# Antibody Fv mutants against thiamine S protein

The target is thiamine S protein from Methanofollis.

Target sequence: MECTLHFPREGVTLTYTGAAGDTWETALLSLGVNPDTVIVFANGVPVPQDDEIKIDEAEIISTCSRG

Starting Fv, with heavy (HC) and light (LC) chains each numbered sequentially: VH: QVQLVQSGAEVKKPGASVKVSCKASGYTFTDYYMHWVRQAPGQGLEWMGYISPNSGKASYHQNFKDRVTMTRDTSISTAYMELSRLRSDDTAVYYCARDLGPHITIYIMAIWGQGTTVTVSS VL: DIVMSQSPSSLSASVGDRVTITCKSSQSLDFSPIGKNLLAWYQQKPGKSPKLLIYWASTLESGVPDRFSGSGSGTDFTLTISSLQPEDFATYYCQQTRDGSTFGQGTKLEIK

All structures and outcomes here are computed predictions, not experimental measurements.

## CDR-H2 and CDR-L1

Status of HC K57V/LC I34Y: predicted affinity diminished versus the starting design, which stays the baseline. HC Lys57 only grazes target Glu2, while LC Ile34 rests against a nonpolar stretch of the target, Leu31, Gly32 and Val33. The mutant cannot be placed reliably, so its contacts are unknown. Tyrosine may be too bulky for that stretch, or the lysine's charge may be missed, but the two swaps cannot be separated.

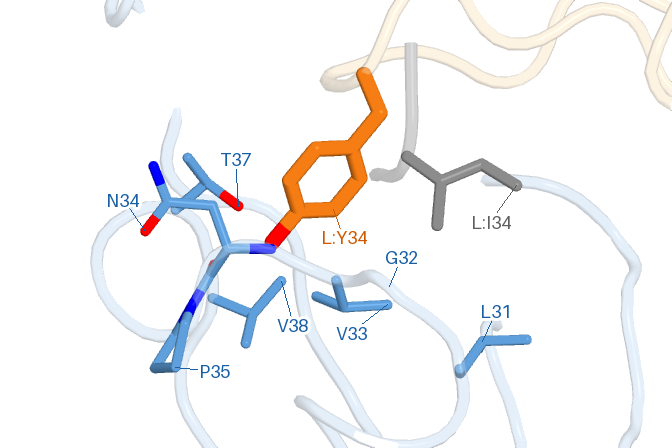
LC I34Y, laid onto the earlier design's pose, with the old side chain gray, the new one orange and target residues blue, including Leu31, Gly32 and Val33. Here and below, any dashes link polar atoms that lie close in one sampled model; the text goes by what most predictions agree on, which may be fewer bonds.

In this model, HC N54D appears to leave the binder worse at binding the target. HC Asn54 in CDR-H2 lies against target Thr17, and the aspartate version has no dependable pose. The two side chains are nearly the same shape, which points to chemistry: aspartate cannot donate a hydrogen bond, and it adds negative charge to a loop that faces target Glu2.

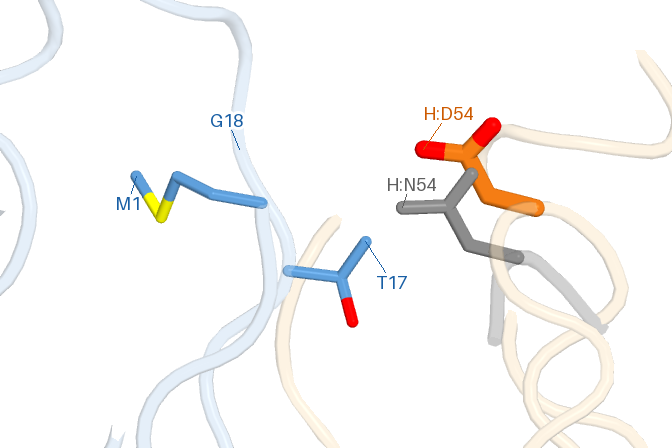
HC N54D with target Met1, Thr17 and Gly18.

## CDR-H3 along the target strand

Scoring HC H103N suggests essentially unchanged binding to the target, and the baseline stays. HC His103 leans on target Tyr16 and Thr17, pairs backbone to backbone with Thr17, and also bonds to that backbone through its side chain. Asparagine keeps the pairing and the Thr17 packing but gives up the rest. Main-chain hydrogen bonds need no particular side chain, which may explain the tolerance in this background.

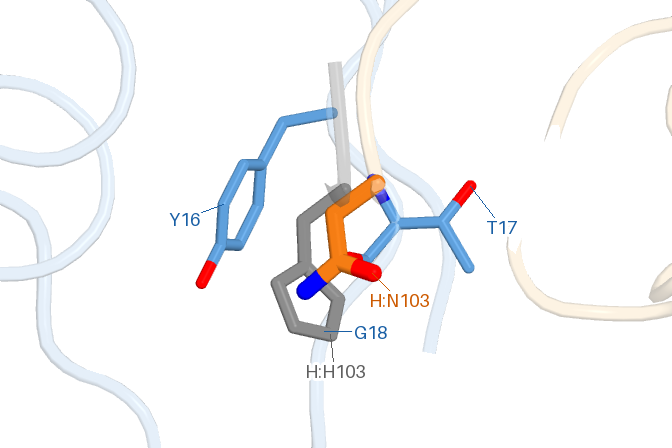
HC H103N with target Tyr16, Thr17 and Gly18.

Status of HC I104D: computed affinity diminished versus the baseline. HC Ile104 nestles among target Leu14, Thr15, Tyr16 and Leu31, bridging strand and helix. With aspartate, the model settles on no trustworthy arrangement. A likely reason is the cost of stripping water from a carboxylate to set it against a largely hydrophobic surface.

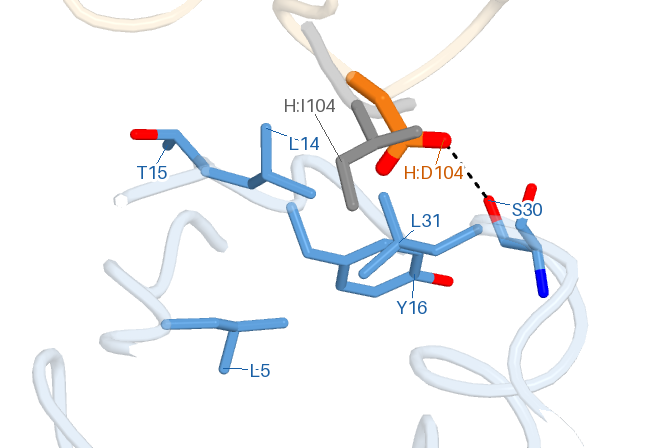
HC I104D with target Leu5, Leu14, Thr15, Tyr16, Ser30 and Leu31.

## CDR-H2 and the light-chain loops

In this model, HC S55T/LC R98K appears to leave the binder far better at binding the target, and this mutant becomes the baseline. HC Thr55 keeps the serine's hydrogen bond to target Glu2 and adds packing against it, plausibly through the extra methyl group. In CDR-L3, LC Lys98 bonds to the backbone of target Glu10, as arginine does. Meanwhile, target Thr17 trades its hydrogen bond with HC Tyr33 for one with HC Asn54. Neither swap is tested alone, so the gain belongs to the pair.

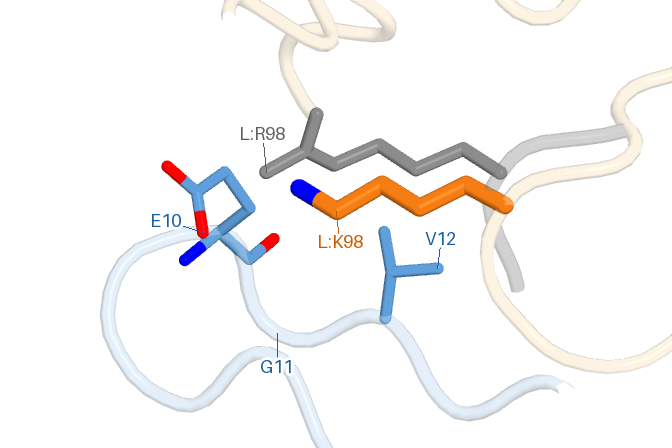
LC R98K with target Glu10, Gly11 and Val12.

Scoring LC L38S suggests far poorer binding to the target. LC Leu38 in CDR-L1 only brushes target Val12. Serine makes no lasting contact, although LC Phe31 picks up target Leu14. These small changes do not explain so large a drop. The leucine may support neighboring loops or shelter the interface from water in a way that a small polar residue cannot.

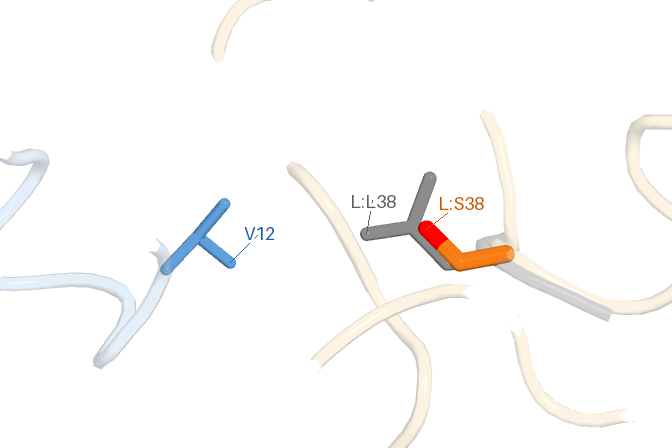
LC L38S with target Val12.

Status of HC Y50L/LC K98Y: predicted affinity sharply diminished versus the baseline. HC Tyr50 in CDR-H2 hydrogen-bonds to target Thr15, whereas leucine, shorter and without a hydroxyl, has no steady hold on the target. LC Tyr98 preserves the bond to the target Glu10 backbone and adds contact with Val12, but lacks the lysine's charge. The lost Thr15 bond is a plausible cause, though either swap could be responsible.

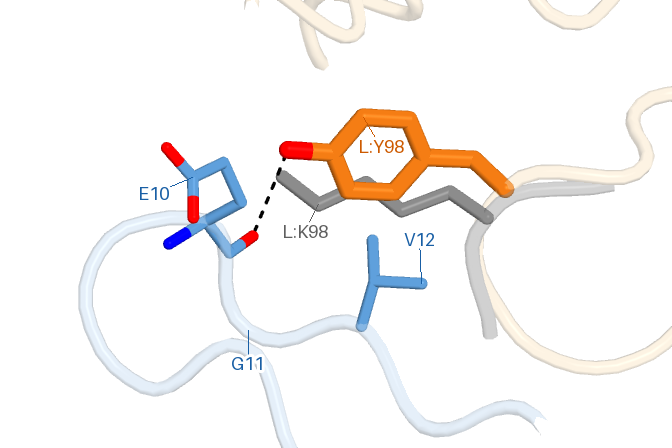
LC K98Y with target Glu10, Gly11 and Val12.

In this model, HC S52T appears to leave the binder worse at binding the target. HC Ser52 in CDR-H2 skims target Glu2 and Thr17, while threonine presses on both and hydrogen-bonds to Glu2. HC Tyr33 gains bonds to target Thr17 and the Thr15 backbone, and HC Asn54 loses its bond to Thr17. The branched side chain may disturb a better arrangement around Thr17, at a cost the added contacts do not repay.

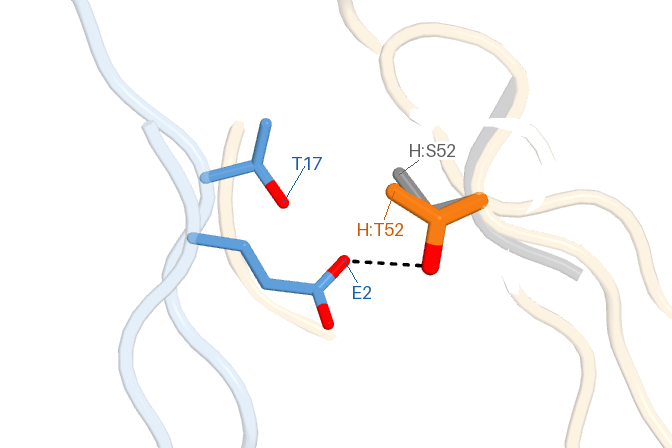
HC S52T with target Glu2 and Thr17.

Scoring HC S52G suggests about the same binding to the target, so serine stays. Glycine keeps a faint touch on target Glu2 and drops the one on Thr17. Read alongside the threonine mutant, this suggests that the side chain here contributes little and mainly needs to be small.

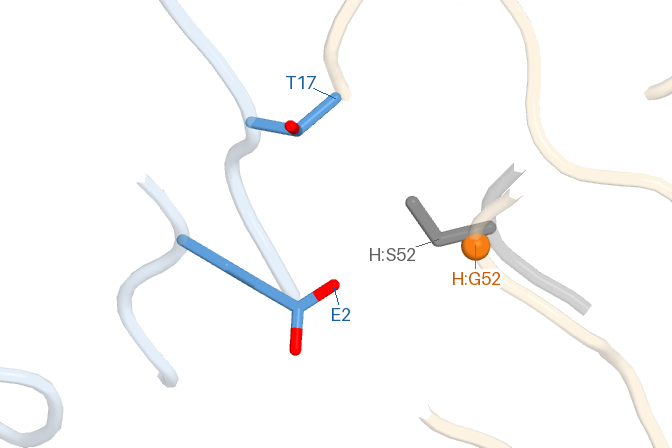
HC S52G with target Glu2 and Thr17.

## CDR-H3 and CDR-L3

Status of HC H103N, now on the baseline carrying HC S55T/LC R98K: modelled affinity diminished. Asparagine again keeps the backbone pairing with target Thr17 and lies against that residue, while losing the histidine's Tyr16 contact and its side-chain bond to the Thr17 backbone. LC Lys98 gains contact with target Gly11. The local losses match those of the earlier, neutral mutant, so they do not explain the different outcome. Tolerance in one background need not carry over to another.

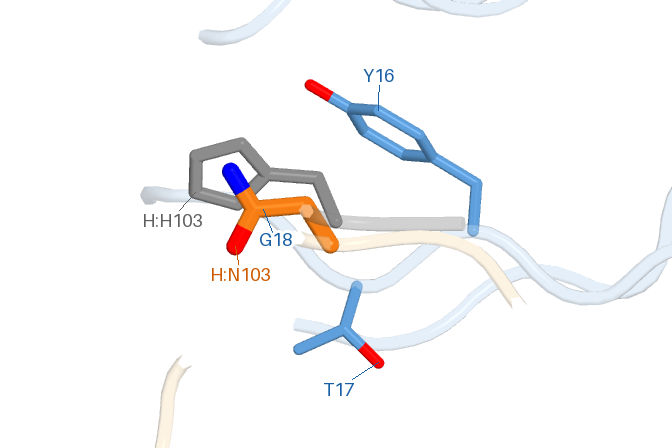
HC H103N beside target Tyr16, Thr17 and Gly18.

In this model, HC G101L appears to leave the binder better at binding the target, and the swap joins the baseline. HC Gly101 in CDR-H3 has no persistent target contact, and leucine just reaches Ser30 on the target helix. So light a touch hardly accounts for the gain. Leucine allows fewer backbone conformations than glycine and may steady the loop that pairs with the target strand.

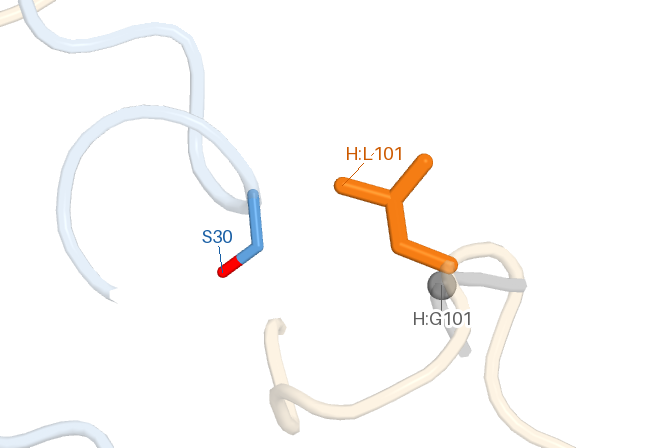
HC G101L with target Ser30.

Scoring LC K98T suggests poorer binding to the target. LC Lys98 bonds to the backbone of target Glu10 and lies along Gly11. Threonine exchanges these for contact with target Val12 and a main-chain pairing with Thr13. Arginine, lysine and tyrosine all reach the Glu10 backbone, so threonine is probably too short, and its new contacts apparently do not compensate.

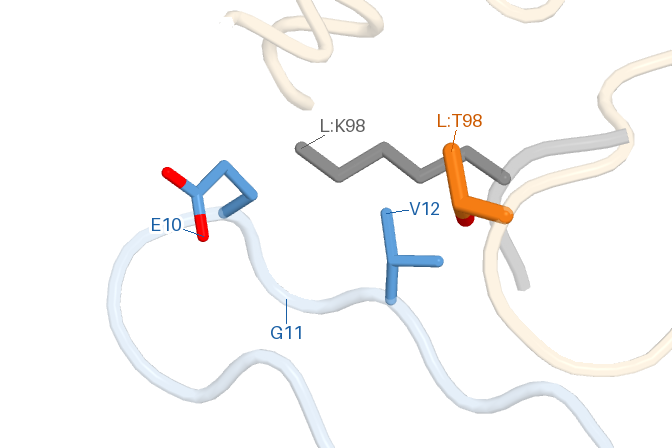
LC K98T with target Glu10, Gly11 and Val12.

## Heavy-chain loops near target Thr17 and Ser30

Status of HC Y33F: predicted affinity improved over the baseline, and the swap is carried forward. HC Tyr33 in CDR-H1 covers target Thr15 and Thr17 and hydrogen-bonds to the Thr15 backbone. Phenylalanine keeps the ring contacts without that bond, and HC Asn54 stops packing against Thr17. The contacts show only losses, so they do not explain the gain. Perhaps the hydroxyl costs more to remove from water than its bond returns.

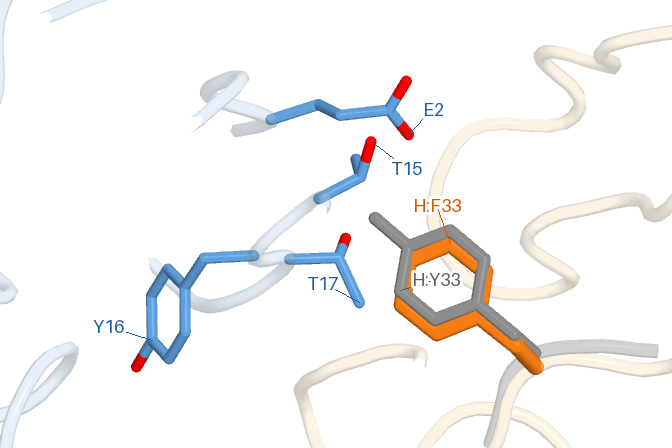
HC Y33F with target Glu2, Thr15, Tyr16 and Thr17.

In this model, HC N54T appears to leave the binder worse at binding the target. HC Asn54 hydrogen-bonds to target Thr17 and the Gly18 backbone. Threonine makes neither bond and scarcely meets Thr17, although HC Ile104 gains contact with target Tyr16. Since aspartate also fares worse, the site seems to favor both the reach and the donor group of a neutral amide.

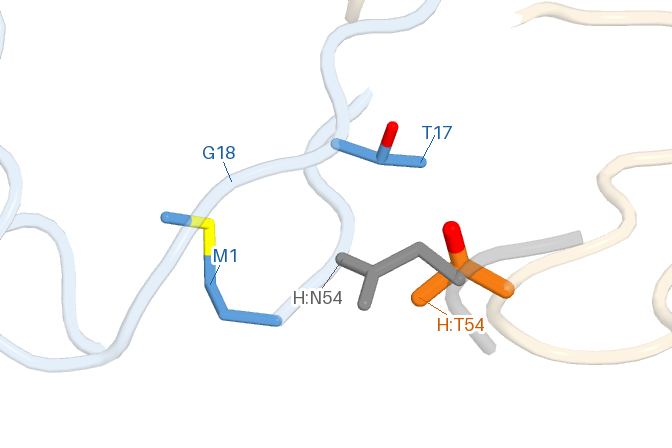
HC N54T with target Met1, Thr17 and Gly18.

Scoring HC P102G suggests roughly unchanged binding to the target, and proline stays. Either residue at this CDR-H3 position only grazes target Ser30. Elsewhere, HC Asn54 regains packing against target Thr17, while HC Lys57 loses its packing against target Glu2. The proline ring appears to add little in this background.

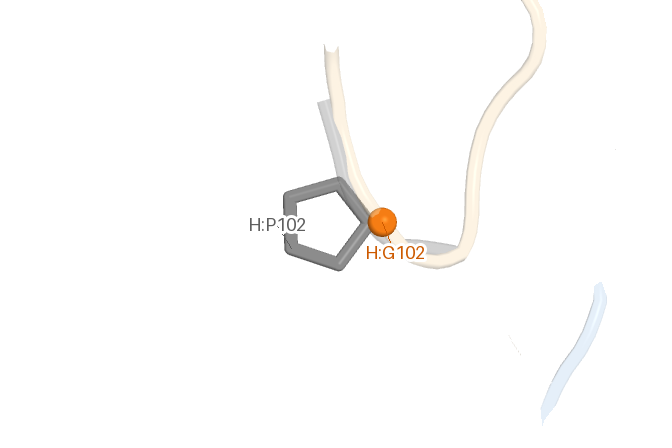
HC P102G, with no target residue close enough to be drawn.

## What the target wants from a binder

The best design overall carries HC Y33F/S55T/G101L and LC R98K. Its predicted binding is far better than that of the start, and its interface is modelled with confidence.

Final Fv: VH: QVQLVQSGAEVKKPGASVKVSCKASGYTFTDYFMHWVRQAPGQGLEWMGYISPNTGKASYHQNFKDRVTMTRDTSISTAYMELSRLRSDDTAVYYCARDLLPHITIYIMAIWGQGTTVTVSS VL: DIVMSQSPSSLSASVGDRVTITCKSSQSLDFSPIGKNLLAWYQQKPGKSPKLLIYWASTLESGVPDRFSGSGSGTDFTLTISSLQPEDFATYYCQQTKDGSTFGQGTKLEIK

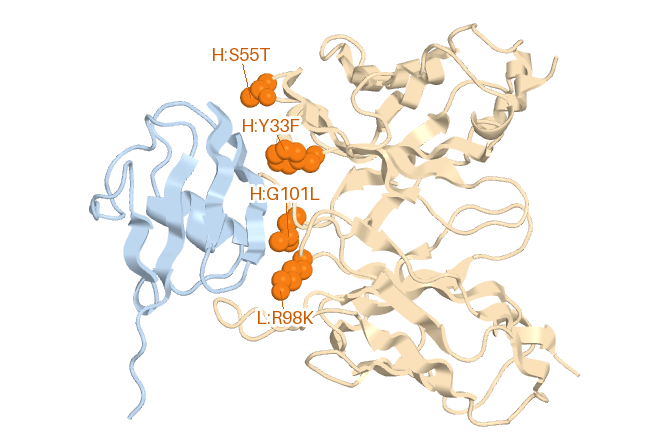
The whole final complex, with the target pale blue, the binder pale orange and the side chains that differ from the start as orange spheres.

The predictions favor a binder built around the target strand from Leu14 to Gly18. HC His103 and Thr105 pair with the backbones of target Thr17 and Thr15, and the histidine ring adds contact with Tyr16. Around them, the preferred side chains are a plain aromatic ring at HC 33 and a neutral amide at HC 54. Tyrosine at HC 50, bonded to target Thr15, and threonine at HC 55, bonded to target Glu2, also look worth keeping, though both are judged only from paired swaps.

The predictions also favor nonpolar cover for the adjoining surface. HC Ile104 meets target Leu14 and Leu31, while LC Phe31, Pro33 and Ile34 together cover target Phe7, Val12, Leu31 and Val33. Leucine is preferred over serine at LC 38 and over glycine at HC 101, despite modest direct contact. At LC 98, the long, positively charged lysine is favored beside target Glu10 and Gly11.

The model argues against aspartate at HC 54 or 104, threonine at HC 52, HC 54 or LC 98, and especially serine at LC 38. Asparagine at HC 103 is neutral at best, and glycine at HC 52 or 102 is tolerated without benefit. Extra contacts alone are a poor guide to predicted affinity here, since HC S52T adds hydrogen bonds and fares worse, while HC Y33F removes one and fares better.